# Shaping an antibody Fv against a single-stranded DNA-binding protein

Our target was a single-stranded DNA-binding protein from Selenomonas.

Target sequence: MSINNCTISGRLTKDVECRMTQSGKSVAAFTLACDRRKRKDAPPDAPTADFINCVAWDKLAQTIGNYCGKGKEIAIEAHLQSRSYEDKHGVKRYVTEAVLERMEFCGKKDDGGAPGGNGYENNDPRFATPVPDEEIPF

Starting Fv, numbered sequentially along each chain: VH: QVQLQQPGAELVKPGASVKLSCKASGYTFTDYPIHWVKQRPGRGLEWIGRIRTFNGSAKYNEKFKSKATLTVDKPSSTAYMQLSSLTSEDSAVYYCARLVDPGIEALGYWGQGTTVTVSS VL: QAVVTQESALTTSPGETVTLTCRSSTGAAAGGNYVNWVQEKPDHLFTGLIGGTSDRVPGVPARFSGSLIGNKAALTITGAQTEDEAIYFCALWYDNLDVFGGGTKLTVL

Folding the sequences together gives this model.
Amino acid sequence: MSINNCTISGRLTKDVECRMTQSGKSVAAFTLACDRRKRKDAPPDAPTADFINCVAWDKLAQTIGNYCGKGKEIAIEAHLQSRSYEDKHGVKRYVTEAVLERMEFCGKKDDGGAPGGNGYENNDPRFATPVPDEEIPF
Amino acid sequence: QVQLQQPGAELVKPGASVKLSCKASGYTFTDYPIHWVKQRPGRGLEWIGRIRTFNGSAKYNEKFKSKATLTVDKPSSTAYMQLSSLTSEDSAVYYCARLVDPGIEALGYWGQGTTVTVSS
Amino acid sequence: QAVVTQESALTTSPGETVTLTCRSSTGAAAGGNYVNWVQEKPDHLFTGLIGGTSDRVPGVPARFSGSLIGNKAALTITGAQTEDEAIYFCALWYDNLDVFGGGTKLTVL
């Protein structure tokens, strides 16, 4: 069994809702904006955040839907999974997602927005990824 | 101590609107959503919707989307529900409620309810 | 639309074990959906008992437990007491909605 572990914190870029899959499981899919460290030598147009696609299942999905949404900062423990889907044009696409195992709320209230929340929501392919319809065992 | 304070009664006329308040105390208001629930005698409870207090994002029961509007005022730690175009079907007790803690997902803290009476 | 069904009334005696059930018209109460149980006592006094189907709210007496039985959610009171006389509602999360049952009036004689 390989090491596959991801620990990150960031802010949700959009509101999220917990949904039911066709098989009857609870799921929530969302994107975390994870700020990068600023470097003096970075180009002016360098990305300021990484956008990590995340999926939560079952009770965690309900917790995400109940307590999280655009601008909420959380920390997660997850593992990475790759999956495929067909886009609306019939083309097979691959996505890598952080599948949540644990979460914690970050302690400070901060009404500053996630860096990518305003500029990426409608045009970014990461936000257009279909919600998975089945949990893959880990 | 978590408390959700609601006024006891509102008397309103058909066709008017009313704005119900729910003032929270004893916890960090922005950490927990506020849920709203309707109770009519003999008809049980109906979930109206929920508002995320940190960003004002609301989710509604489809049955209430054209009836109810949820808002928050963070400085006063107060959630509001406006009911519009009132009819006799809107006469009920309306509660605000809060989940206990993440992971339990139970509506454990309730206001005492506001009785709305739509006259005539 | 999901309809959540509960017994309209149940009667028990002090010391007895009683089980209240919560069934959805779609069968969803038994799946990956989650159920809350709330207690209503006179003058609109609501108390949350159980969340996440089986997680007892802190401070709720241990005689209250939540579970799944077949395709139903269940609230079991082991050793009922006279102060348990109340109306009990379940609420089921179903595809972006919380849906309440009609409530069960429990009489303890």

Every structure and binding outcome here was predicted by computation, and none was measured in an assay.

## The VH and VL binding loops

We began with VH R52V+P102M+E105N and VL D55Y, and predicted binding was greatly reduced. In the parent, meaning the best design so far, VH Arg52 formed salt bridges with target Asp15 and Glu17 and hydrogen bonds to the backbone of target Val16, Gly65 and Cys68. VH Pro102 lay against target Tyr67 and Phe105, VH Glu105 hydrogen-bonded to target Thr63 and Asn66, and VL Asp55 paired with target Lys59.

The variant could not be placed reliably on the target. Valine has neither the charge nor the reach of arginine, which made R52V a natural suspect, but any of the mutations could have contributed.

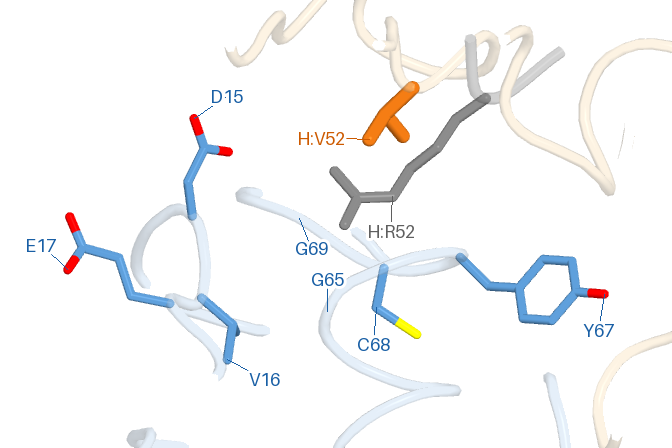
VH R52V near target Asp15, Val16, Glu17 and Cys68, with the old side chain in gray, the new one in orange and target residues in blue. Only one of the repeated predictions is pictured each time, with dashes for its possible hydrogen bonds; some don't hold up in repeat predictions, and the text doesn't count them.

Next came VH R50L+D101Y+G103F with VL Y34N, which was expected to be a much weaker binder. VH Arg50 had made a salt bridge with target Glu17. VL Tyr34 had rested on target Asp58, Lys59 and Gln62, hydrogen-bonding to the backbone of that lysine. VH Asp101 had only grazed target Tyr67, as VH Gly103 had target Lys59 and Thr63. With no trustworthy model of the complex, we could only infer that a lost charge pair, or crowding by the new rings in CDR-H3, might have played a part.

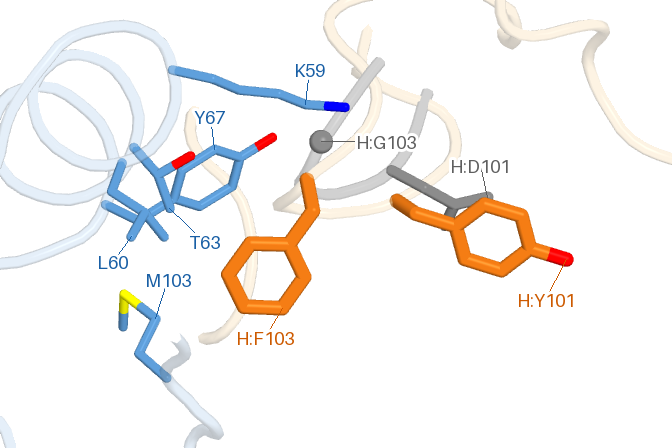
VH G103F+D101Y with target Lys59, Leu60, Thr63, Tyr67 and Met103.

For VH P102T with VL D95N, the predicted effect was negative. VH Thr102 still sat against target Tyr67 and Phe105, as the proline had. VL Asp95, however, had touched target Met20 and hydrogen-bonded to its backbone, whereas asparagine found no lasting contact. That pointed toward the VL mutation, although giving up the rigidity of proline could also have had a cost.

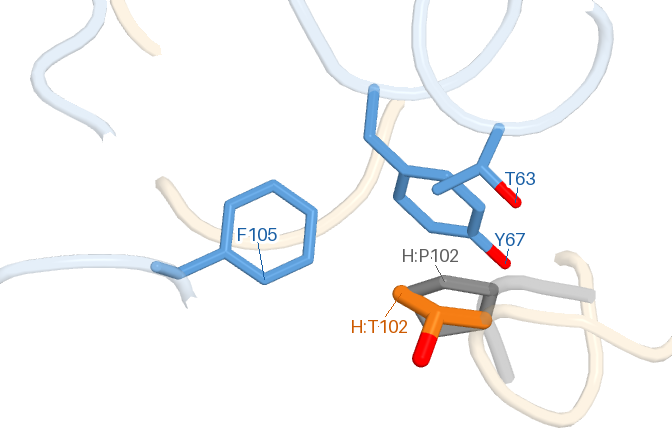
VH P102T beside target Thr63, Tyr67 and Phe105, with the parent superimposed on the variant's pose.

VH Y32L+L99N sharply reduced predicted binding. Both original side chains had leaned on target Tyr67, and VH Leu99 on target Asn66 as well. No dependable binding mode emerged for the variant. Removing a ring and making a nonpolar position polar plausibly spoiled the seat for that target tyrosine. The starting design therefore remained our parent.

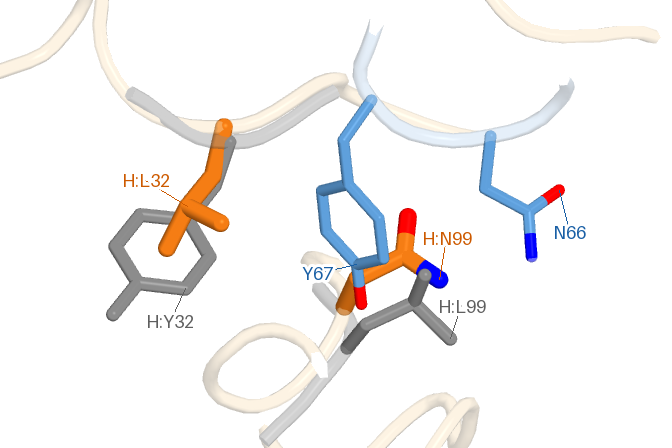
VH L99N+Y32L beside target Asn66 and Tyr67.

## CDR-L1 and the patch at target Asp15

We then came to VL A29V, and predicted binding was improved. Neither alanine nor valine held a contact with the target. Elsewhere, VL Tyr34 gained a hydrogen bond to the backbone of target Asp58, while VL Tyr94 came away from target Met20. Valine may have adjusted the shape of CDR-L1, but the contacts did not clearly explain the gain. This variant became the parent.

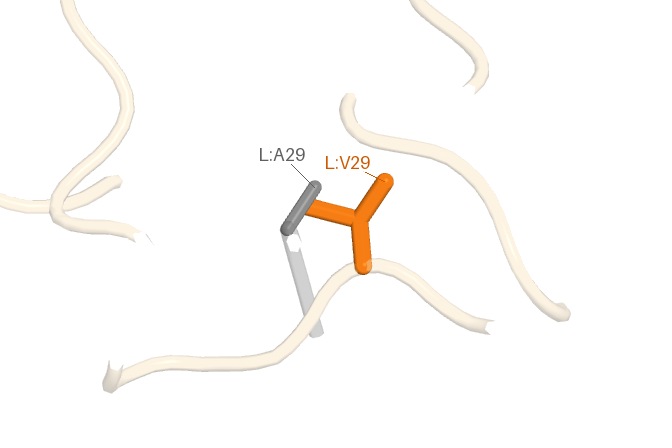
VL A29V, with no target residue near enough to be drawn.

With VH N55S, the predicted effect was strongly negative. The asparagine had hydrogen-bonded to target Asp15 and to the backbone of target Lys70, linking separate loops of the target. Serine kept no stable contact, probably because it was too short to span them. VH Arg52 also lost its packing against target Gly69, and VH Lys59 its salt bridge with target Glu17. New interactions, including a salt bridge from VH Asp31 to target Lys72, apparently did not compensate.

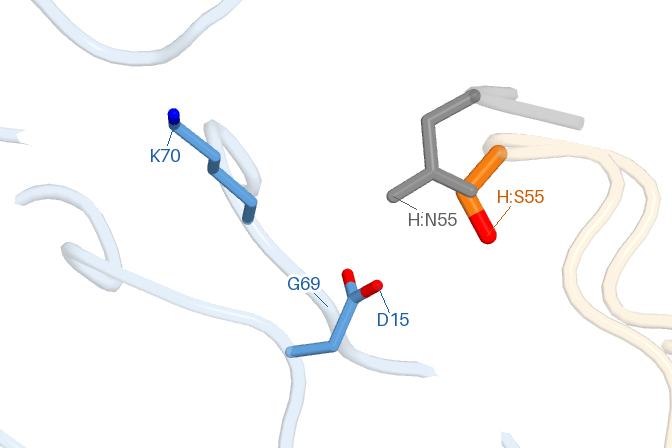
VH N55S with target Asp15, Gly69 and Lys70.

## Along the target helix

VH E105F with VL A30T gave what was expected to be a stronger binder. VH Glu105 had hydrogen-bonded to target Asn66, whereas the phenylalanine lay against Lys59 and Gln62 on the target helix. Those polar side chains have stretches of hydrocarbon on which a ring can rest, which may be why it suited the site.

VL position 30 had no persistent contact before or after. Elsewhere, VL Asp95 gained a salt bridge with target Arg19, and VL Tyr34 left target Ser26. The phenylalanine offered the more direct explanation, but neither mutation was tested alone. Both were carried forward.

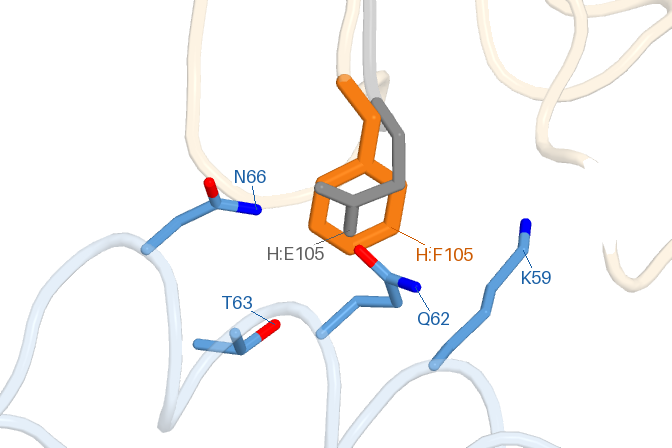
VH E105F with target Lys59, Gln62, Thr63 and Asn66.

On that parent came VH Y32H with VL N33H+Y34T+W93Q, and the predicted effect was positive. VH His32 kept a ring against target Tyr67 and added a hydrogen bond to it. VL His33 settled onto target Met20, which the asparagine had only brushed. VL Thr34 gave up the tyrosine's hydrogen bonds to the backbone of target Asp58 and Lys59, but stayed against target Gln62 and now hydrogen-bonded to it. VL Gln93 lost the tryptophan's packing on target Cys18, Arg19 and Met20.

Other residues responded too. VL Thr30 now engaged target Gly24, and the backbone of VH Pro102 hydrogen-bonded to target Thr63. The new interactions may together have outweighed those lost, though no single mutation could take the credit. The whole set passed into the parent.

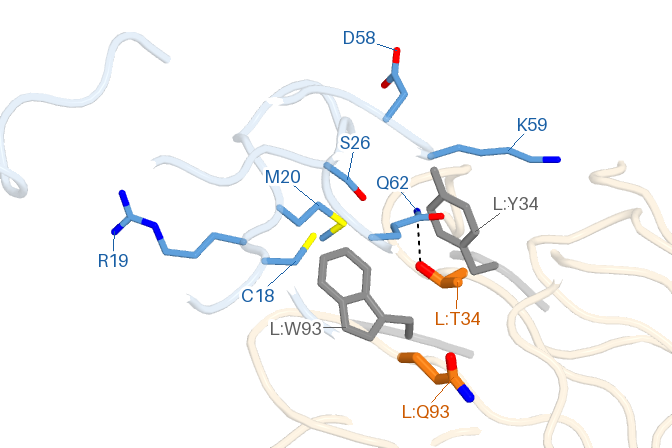
VL Y34T+W93Q with target Cys18, Arg19, Met20, Asp58, Lys59 and Gln62.

What about a larger ring, VH F105W? Predicted binding was reduced. In this parent, VH Phe105 touched target Gln62 and Thr63, and tryptophan kept those partners while also reaching target Lys59 and Asn66. So the contacts did not explain the loss. Perhaps the bulkier ring fitted only with some strain. We kept the phenylalanine.

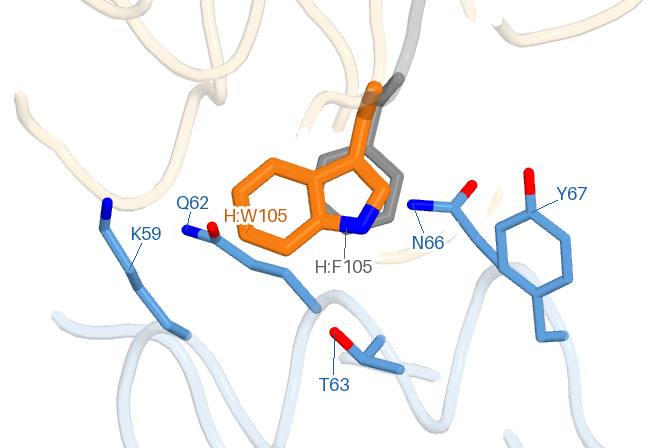
VH F105W with target Lys59, Gln62, Thr63, Asn66 and Tyr67.

## CDR-H2 and the surface around target Tyr67

The variant carrying VH R52Y+F54H+P102D and VL G32L was expected to be a far weaker binder. It had no reliable pose, so we could reason only from the parent. Tyrosine could not reproduce the salt bridges from VH Arg52 to target Asp15 and Glu17. VH Phe54 had covered target Cys68, Gly69 and Lys72. Aspartate put a charge where VH Pro102 had met the rings of target Tyr67 and Phe105, and leucine added bulk where VL Gly32 had bonded backbone to backbone with target Gly24.

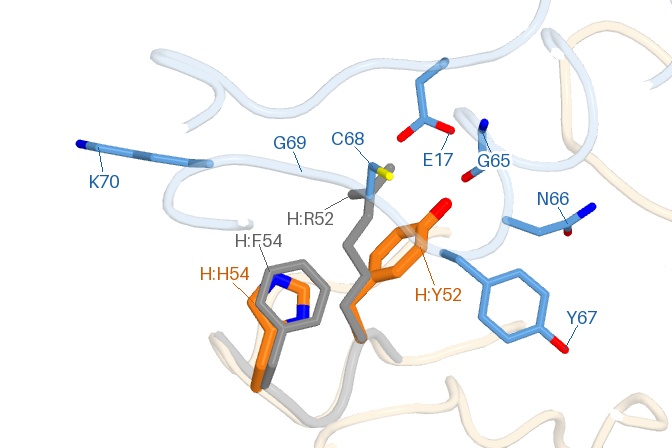
VH R52Y+F54H near target Glu17, Cys68, Gly69 and Lys70, with the variant superimposed on the parent's pose.

VH F54H alone left predicted binding essentially unchanged. Histidine stayed against target Gly69 and Lys72, exchanging the contact with target Cys68 for a hydrogen bond to the backbone of Gly69. Nearby, VH Ser57 lost its hydrogen bond to target Asp15. Gains and losses seemed to balance, suggesting that the previous variant had suffered from its other mutations or from the combination. The parent retained VH Phe54.

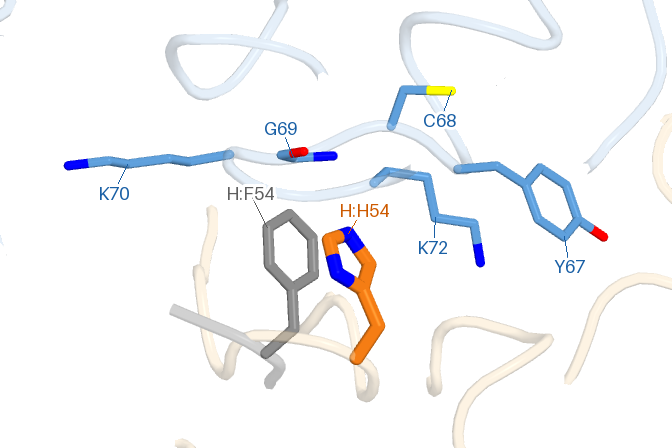
VH F54H with target Cys68, Gly69, Lys70 and Lys72.

The predicted effect of VH D101G was about neutral. Aspartate and glycine each hydrogen-bonded to target Tyr67 through their own backbone, so the side chain apparently contributed little. The mutation was not carried forward.

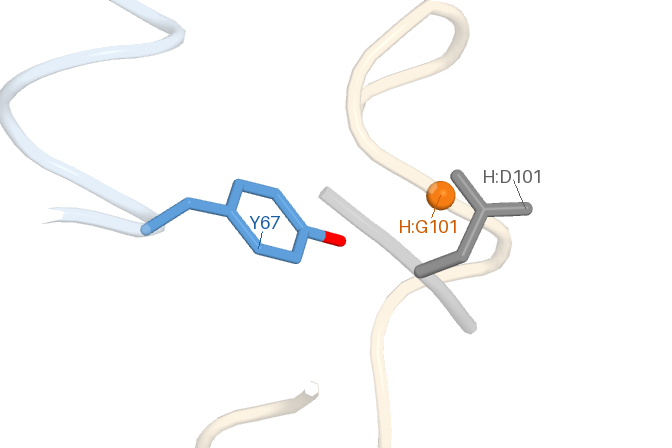
VH D101G beside target Tyr67.

VH N55K was expected to be a weaker binder. Lysine only skimmed target Lys70, and the asparagine's hydrogen bonds were gone. Target Asp15 also lost its salt bridge with VH Arg52 and its hydrogen bond with VH Ser57. You might have expected a positive charge to suit a spot near an aspartate. Taken with the serine variant, though, this suggested that the site depended on the length and hydrogen-bonding geometry of asparagine.

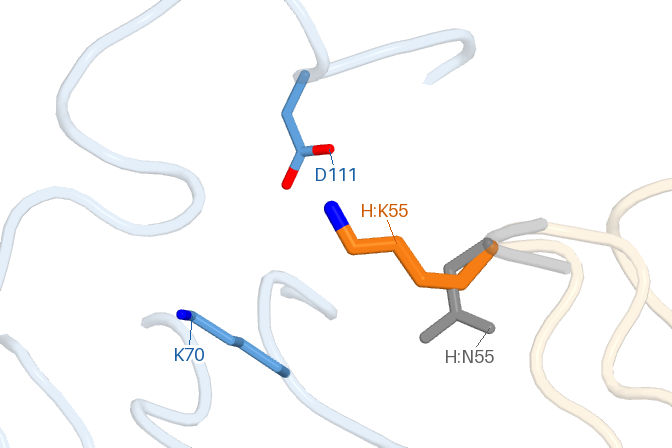
VH N55K near target Lys70 and Asp111, with the parent superimposed on the variant's pose.

With VH P33L and VL T34I, predicted binding stayed much the same. VH Leu33 touched target Asn66, where proline had touched target Tyr67. VL Ile34 remained against target Gln62 but had no hydroxyl to hydrogen-bond with it. VH His32 and Pro102 lost their hydrogen bonds to the target, while VH Phe105 gained packing on target Asn66 and Tyr67. These shifts may have offset one another, and the parent stood.

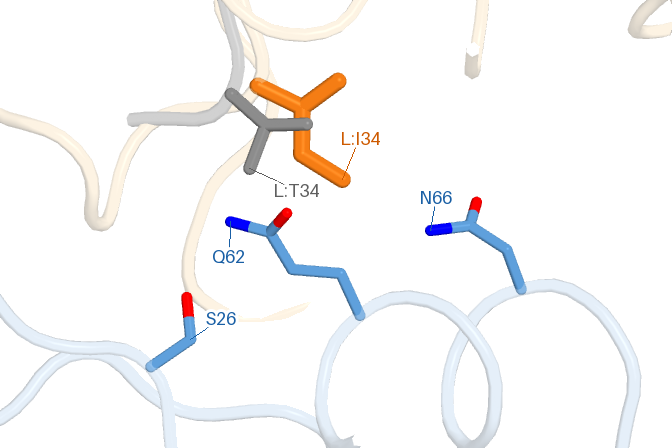
VL T34I with target Ser26, Gln62 and Asn66.

## The interface as a whole

The best design overall carried VH Y32H+E105F and VL A29V+A30T+N33H+Y34T+W93Q. Its predicted binding was greatly improved over the start, and its interface was modelled with confidence.

Final Fv: VH: QVQLQQPGAELVKPGASVKLSCKASGYTFTDHPIHWVKQRPGRGLEWIGRIRTFNGSAKYNEKFKSKATLTVDKPSSTAYMQLSSLTSEDSAVYYCARLVDPGIFALGYWGQGTTVTVSS VL: QAVVTQESALTTSPGETVTLTCRSSTGAVTGGHTVNWVQEKPDHLFTGLIGGTSDRVPGVPARFSGSLIGNKAALTITGAQTEDEAIYFCALQYDNLDVFGGGTKLTVL

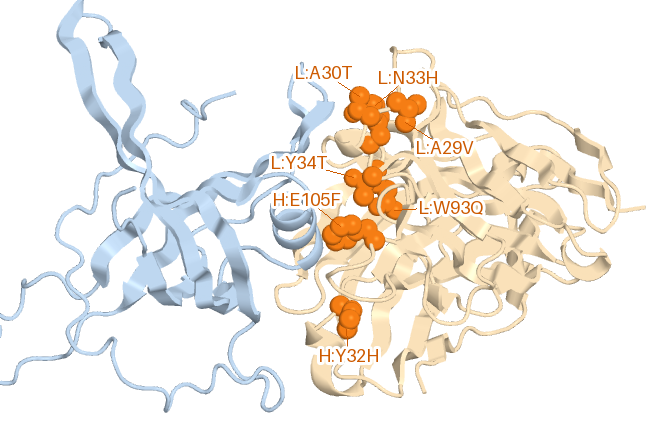
The final complex, with the target in pale blue, the Fv in pale orange and side chains that differ from the start as orange spheres.

So what did this target want from a binder? At target Asp15 and Glu17, the predictions favored keeping the polar network of CDR-H2: arginines at VH 50 and 52, asparagine at VH 55 and serine at VH 57. The evidence was most direct for the asparagine. VH 54 accepted either a phenylalanine or a histidine ring.

Around target Tyr67, they favored histidine at VH 32 alongside nonpolar VH Leu99 and Pro102, while VH 101 could do without its side chain. Further along the helix, the favored design placed VH Phe105 and a compact VL Thr34 against target Gln62, with VL Asp55 opposite target Lys59. VL His33, Tyr94 and Asp95 held target Met20, and VL Thr30 and Gly32 met target Gly24. Valine at VL 29 helped without any lasting contact of its own.

The predictions argued against serine or lysine at VH 55 and tryptophan at VH 105. They also disfavored combinations that removed a CDR-H2 arginine or put polar side chains at VH 99 or 102, although those variants could not tell us which mutation was responsible.